Nanobody design against a Bacteroidota VapC family toxin

The target is a VapC family toxin from a type II toxin-antitoxin system of Bacteroidota.

Target sequence: MSGNKLLVDTNILIYFLKGESTVVEFLKDKEIFISFITELELLVFPTNNISEETLIKSLIANCRIIQYNEEIKKLTIEIRRNTKVKLPDSIVAATSIFLSIPLVSADKGFSRLKLGNTLIMDLG

Starting nanobody, numbered sequentially rather than by an antibody scheme: DVQLQASGGGSVQAGGSLRLSCVASQNIFKDYVVGWYRQVPGSQRERVALILYDLILYAGSVEGRFTISRDNAKNSIYLQMNNLKPEDSAVYYCRAQSSDDYWGQGTQVTVSS

Computed backbone of the complex, before any changes:
Amino acid sequence: MSGNKLLVDTNILIYFLKGESTVVEFLKDKEIFISFITELELLVFPTNNISEETLIKSLIANCRIIQYNEEIKKLTIEIRRNTKVKLPDSIVAATSIFLSIPLVSADKGFSRLKLGNTLIMDLG
Amino acid sequence: DVQLQASGGGSVQAGGSLRLSCVASQNIFKDYVVGWYRQVPGSQRERVALILYDLILYAGSVEGRFTISRDNAKNSIYLQMNNLKPEDSAVYYCRAQSSDDYWGQGTQVTVSS
Repeated sequence: MSGNKLLVDTNILIYFLKGESTVVEFLKDKEIFISFITELELLVFPTNNISEETLIKSLIANCRIIQYNEEIKKLTIEIRRNTKVKLPDSIVAATSIFLSIPLVSADKGFSRLKLGNTLIMDLG
Repeated sequence: DVQLQASGGGSVQAGGSLRLSCVASQNIFKDYVVGWYRQVPGSQRERVALILYDLILYAGSVEGRFTISRDNAKNSIYLQMNNLKPEDSAVYYCRAQSSDDYWGQGTQVTVSS
């Protein structure tokens, strides 16, 4: 099945940009997907200079961005109605289910969500 | 650990019906994304139907012909397949997904014209 395809959240990509070795090695040679929400969160992330902004844009350009669609909408609503997961995270979880690929996150809130195939990284 | 046992496949003429069953070793209706997938040799598995809580989704190619259901007392999910077409021929797999990902062994469906 899709063994080298991963959906990643914003925090994982921020760790990647900071050079966290565990994240860099884990994402190596993977096809990286992100939600539209993750793209937005990255683009509004505060930066100190044009070099950091350029790195963020370059990272996004190397990801497959998944737009909101009718199935993701239905899944998001169902997750939000049946869990404590906030709406943006519900969209990310719904996107992982829609794509049938693992979600990689450092958010412990996702570790308590028993939906989809979620890989939680403990990065301190 | 969840073990899934799929059954009910077979050969049928176009226009016929089959009912697939998948029995789980433990309760799979709460906190699991459950569904049926199918695979033709040389292709990736494709999702046919999915249940998440009260939400049911179907692939467009089977909507109106297939019905997924769940019987919590029997730890089972089912796929009622009506008006079968030759393009529905595949190995059908049940899946239960939470923090871990469990698959049944598959059951062959063959639809002859």

Every structure and outcome here is a computed prediction, and none rests on a binding measurement.

Round 1 makes the edit L50->V in the nanobody's CDR2, and predicted binding is far weaker than for the starting design. L50 only grazes the target's L75 and I97, yet with valine there the nanobody cannot be placed reliably. A shorter side chain may leave this hydrophobic patch uncovered, though such light contacts hardly explain so large a loss. The starting sequence remains the working design.

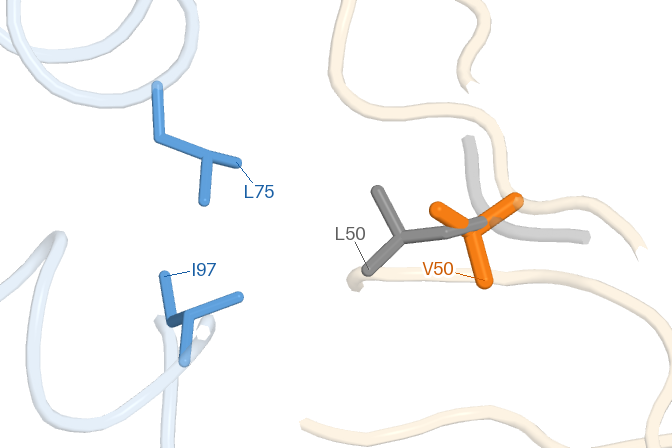
L50->V, with the old side chain in gray, the new one in orange and target residues L75 and I97 in blue. Only one of the repeated predictions is pictured each time, with dashes for its possible hydrogen bonds; a bond that most other predictions lack is treated as absent in the text.

Round 2 combines L52->V and L55->V in CDR2, and the modelled interface deteriorates sharply. L52 rests against the target's E78, I79 and L115. L55 lies along the target's helical residues K74, L75 and E78, and its backbone hydrogen bonds to E78. The variant has no dependable binding mode. Valine is still hydrophobic, so the loss may reflect a need for leucine's reach or shape at one or both sites.

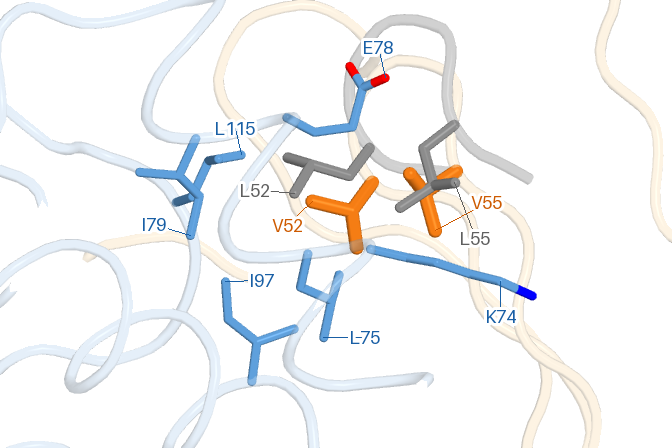
L52->V and L55->V among target residues K74, L75, E78, I79, I97 and L115.

Round 3, with L52->I and L57->N in CDR2, scores far below the working design. Isoleucine moves the branch point of the side chain facing the target's I79 and L115, while asparagine puts a polar amide where L57 meets the target's L75. Either could spoil the hydrophobic fit, but the predicted complex is too uncertain to show new contacts.

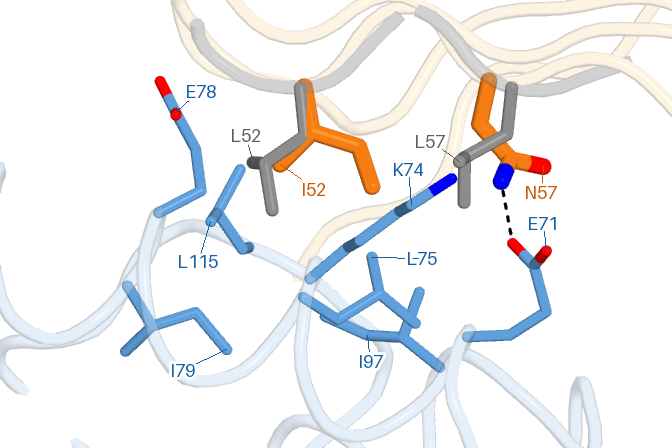
L52->I and L57->N with nearby target residues, including L75, E78, I79 and L115.

Round 4 pairs L55->I in CDR2 with S98->Y in CDR3. Predicted binding is much weaker, and no convincing complex emerges. Isoleucine may fit the target helix around L75 less well than leucine, and tyrosine may be too bulky where the small S98 sits against the target's K114. The two effects cannot be separated.

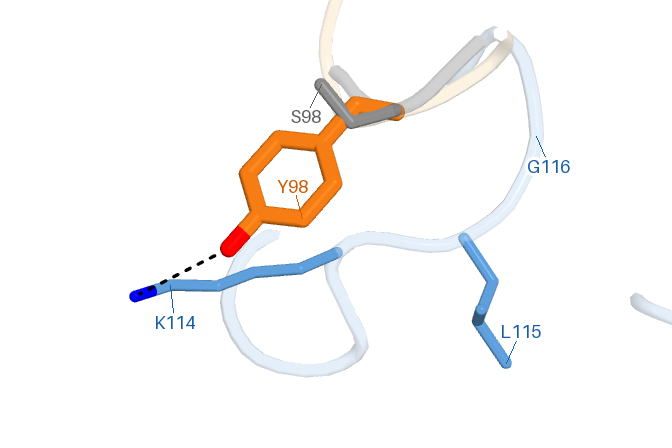
S98->Y beside target residues K114, L115 and G116.

Round 5 brings D31->E in CDR1 and R95->N in CDR3, and the modelled interface improves. Position 31 brushes the target's K114 and L115 both before and after. R95 has a faint contact with the target's S100, whereas N95 has no steady partner. Elsewhere, the nanobody's Y37 settles against target S100 and its D101 against target N117, while its L52 loses contact with target L115. Removing the long arginine may give neighbouring residues room to approach, but neither edit is tested alone. Both pass into the working design.

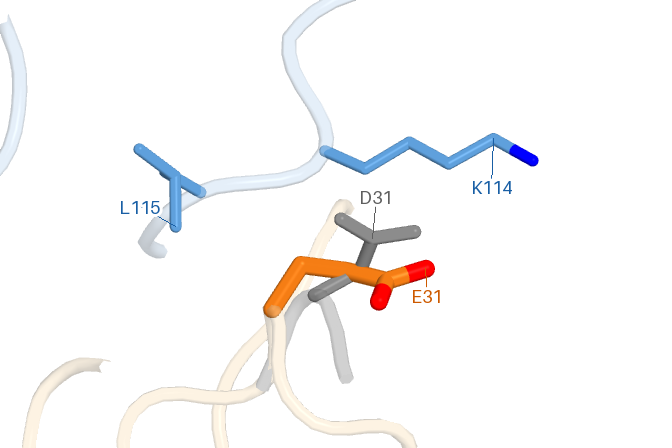
D31->E near target residues K114 and L115.

In round 6, V33->I in CDR1 and Y53->D in CDR2 make predicted binding far weaker. V33 meets the target's I97, and Y53 spreads across the target's E78, N82 and L115. The variant finds no reliable placement. Aspartate gives up the ring and brings a negative charge toward target E78, a plausible cost, though the larger residue at 33 may contribute.

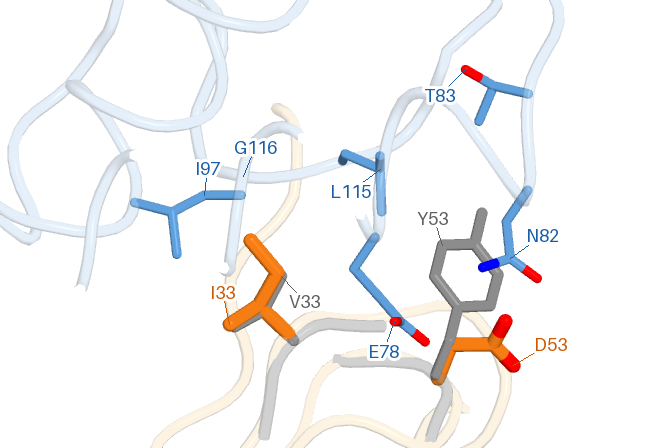
V33->I and Y53->D laid onto the earlier design's pose, with target residues including E78, N82, I97 and L115.

Round 7 tries L57->Y in CDR2 with Q97->K in CDR3 and scores far below the working design. Before the edits, L57 contacts the target's E71, K74 and L75, and the nanobody's Q97 lies against target G116. Afterward, no contacts can be assigned with confidence. A ring might crowd the helix, or lysine might bring an unpaired charge against the target loop.

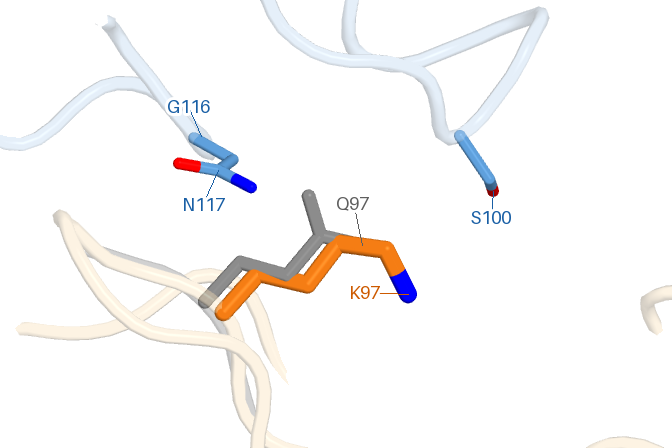
Q97->K with target residues S100, G116 and N117.

Round 8 edits CDR3 with S99->R and D100->N, leaving predicted binding about the same. S99 only skims the target, whereas R99 lies against target S111, hydrogen bonds to its backbone, and makes backbone-to-backbone hydrogen bonds with the target's K114, G116 and T118. Nanobody position 100 stays in faint contact with target N117, and the nanobody's V33 and L52 both gain contact with target L115. These additions bring no clear benefit, perhaps because ordering a loop and stripping water from polar groups offsets them. Neither edit is carried forward.

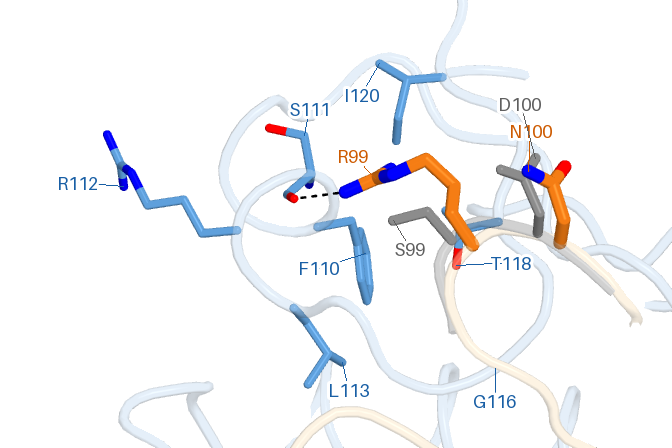
S99->R and D100->N with target residues including S111, G116 and T118.

Round 9 introduces Y53->E and L55->N in CDR2, and the modelled interface deteriorates severely, leaving no trustworthy arrangement of the two chains. Both original side chains press against the target's E78 and its surroundings. The replacements offer less nonpolar surface, and the new glutamate may also be repelled by E78.

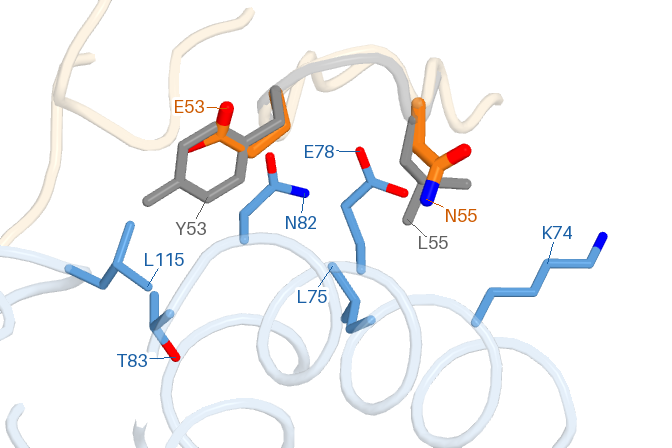
Y53->E and L55->N laid onto the earlier design's pose, with target residues including K74, L75, E78 and N82.

Round 10 makes the single CDR2 edit L50->T. Predicted binding is far weaker, and leucine's light contacts with the target's L75 and I97 give way to an uncertain complex. Threonine resembles valine in shape and fares similarly, which suggests that short, beta-branched side chains suit this site poorly whether polar or not.

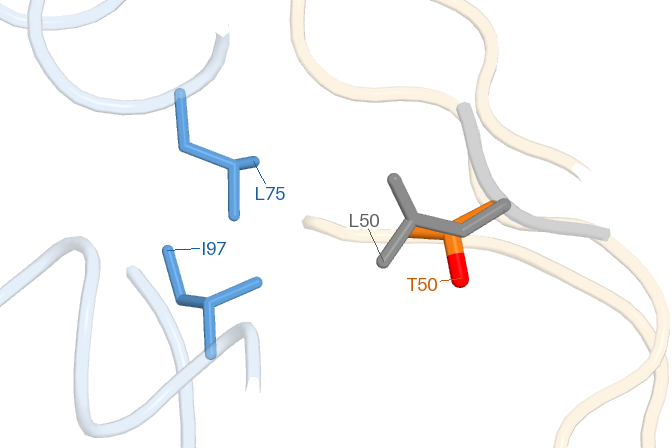
L50->T beside target residues L75 and I97.

Round 11, carrying Y53->W and D54->N in CDR2, scores below the working design. Tryptophan keeps the contacts with the target's E78, N82 and L115 and adds I79 and T83. N54 retains the backbone hydrogen bond to target E78 and removes a like charge close to it. Both look favorable locally, but the nanobody's Y37 loses its packing with target S100, as does its D101 with target N117. The larger ring may shift how the nanobody sits, although the contacts do not settle the cause.

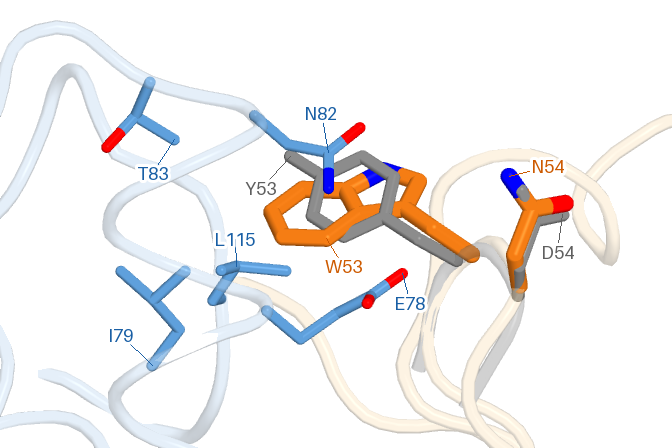
Y53->W and D54->N with target residues E78, I79, N82, T83 and L115.

Round 12 joins Y53->K in CDR2 to D101->L in CDR3, and predicted binding weakens greatly. The edits replace the ring lying on the target's E78, N82 and L115 and the aspartate meeting the target's N117, and no credible complex results. Lysine could in principle pair with target E78, but any such attraction appears insufficient to offset the two replacements.

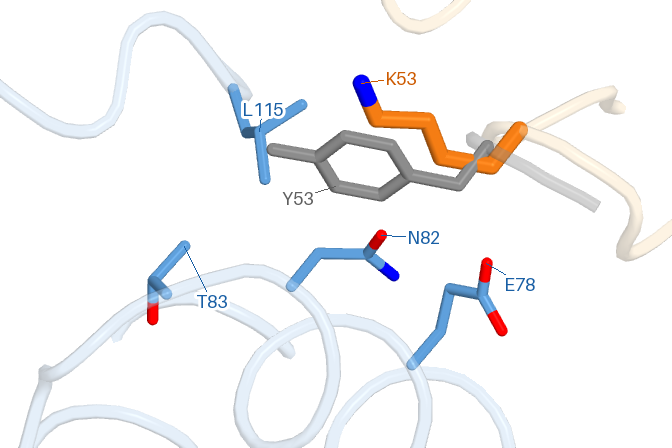
Y53->K with target residues E78, N82, T83 and L115.

With L50->F in CDR2 and D100->T in CDR3, round 13 scores far below the working design. L50 is only loosely in touch with the target's L75 and I97, as is the nanobody's D100 with target N117. The variant cannot be positioned with confidence, and these marginal contacts do not reveal why or which edit is responsible.

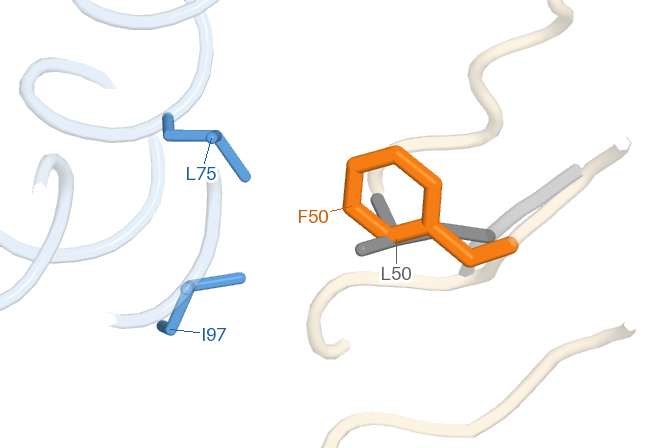
L50->F laid onto the earlier design's pose, beside target residues L75 and I97.

Round 14 tests V33->L in CDR1, and the modelled interface deteriorates. Leucine still meets the target's I97, but the nanobody's framework residue W103 loses contact with target M1. The extra bulk gains no new partner and may nudge the framework away from the target.

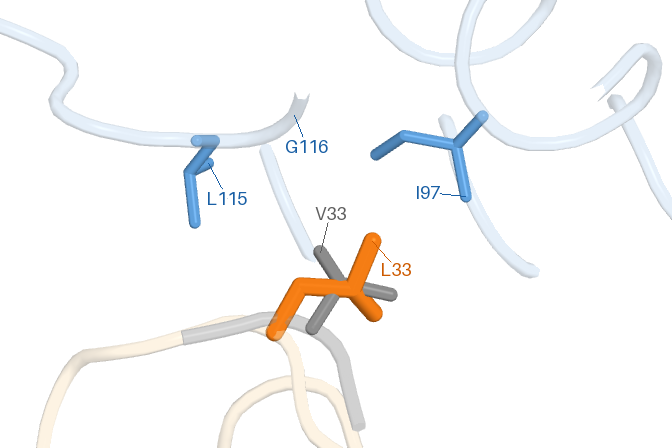
V33->L near target residues I97, L115 and G116.

Round 15 couples V33->I in CDR1 with L55->G in CDR2. Predicted binding is far weaker, with no settled binding mode. Glycine removes the side chain covering the target's K74, L75 and E78, and may loosen the backbone that hydrogen bonds to E78. Isoleucine, facing target I97, again comes with another edit, so its own effect is unknown.

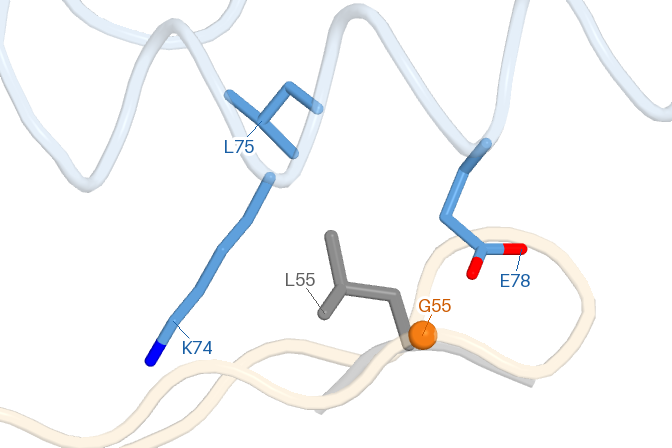
L55->G beside target residues K74, L75 and E78.

Round 16 makes the CDR2 edit L55->Y alone and scores far below the working design. Leucine's fit against the target's K74, L75 and E78 is replaced by a complex too doubtful to interpret. Every other replacement at 55 so far also accompanies a large loss, albeit in pairs, so the site seems to select for leucine's particular size and shape.

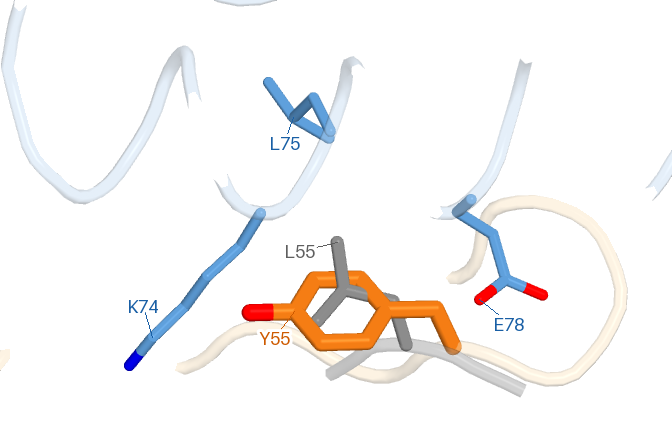
L55->Y beside target residues K74, L75 and E78.

Round 17 applies L50->Y in CDR2, and predicted binding is stronger. Where leucine merely brushes the target's L75 and I97, tyrosine sits against I97 and hydrogen bonds to the target's E71. The nanobody's L52 regains target L115, while its Y37 and D101 lose their packing with target S100 and N117, respectively. Tyrosine probably helps by carrying a hydroxyl far enough to reach the glutamate. Valine, threonine and phenylalanine cannot do that, though phenylalanine is tested only alongside another edit. Y50 joins the working design.

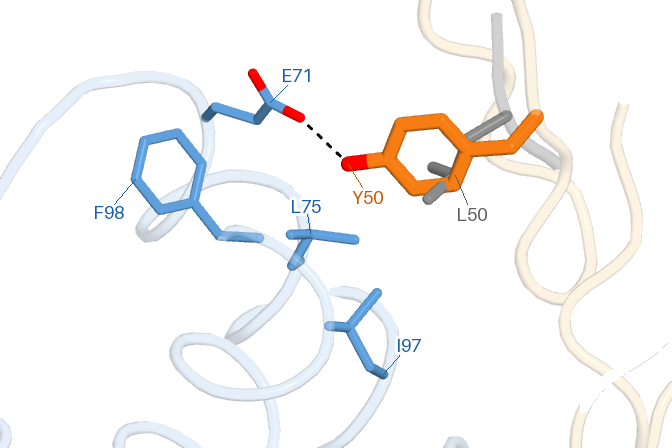
L50->Y with target residues E71, L75, I97 and F98.

The best design overall carries D31->E, L50->Y and R95->N. It scores far above the starting design, and its interface is predicted with moderate confidence.

Final sequence: DVQLQASGGGSVQAGGSLRLSCVASQNIFKEYVVGWYRQVPGSQRERVAYILYDLILYAGSVEGRFTISRDNAKNSIYLQMNNLKPEDSAVYYCNAQSSDDYWGQGTQVTVSS

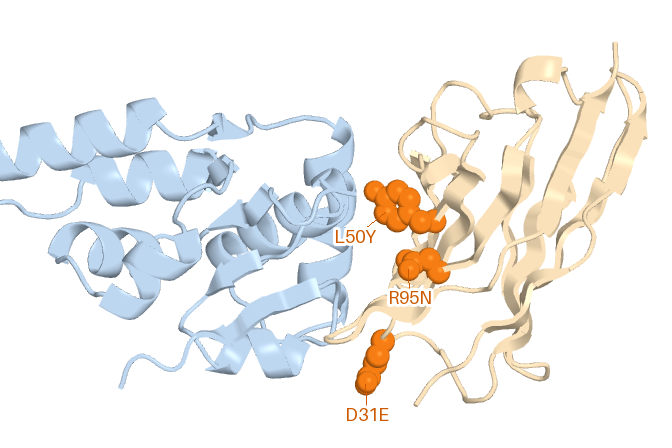
The whole final complex, with the target in pale blue, the nanobody in pale orange and the side chains from D31->E, L50->Y and R95->N as orange spheres.

The predictions favor a binder whose CDR2 closely fits the target's helical surface from E71 to N82. That means tyrosine at 50 to bridge the target's E71 and I97, and leucines at 52, 55 and 57 to cover the area around the target's L75 and I79. Tyrosine is also preferred at 53, across the target's E78, N82, T83 and L115, while the backbone at binder positions 54 and 55 hydrogen bonds to target E78.

Around this core, the modelled interface favors a compact valine at binder position 33 against target I97, and E31 with N95 as a pair. The framework takes part too: R47 hydrogen bonds to the backbone of the target's I97 and F98, Y37 hydrogen bonds to target S100, and both Y37 and W103 meet target M1. In CDR3, Q97 rests on target G116, and S98 contacts target K114 and forms a backbone hydrogen bond with target N117.

The predictions argue against short, beta-branched residues at binder position 50, tyrosine at 55 and leucine at 33. With less certainty, since the edits come in pairs, they also disfavor charge or tryptophan at 53 and replacements for the leucines at 52, 55 and 57, even conservative ones at 52 and 55. Extra contacts alone, as seen at binder positions 53 and 99, do not ensure stronger predicted binding.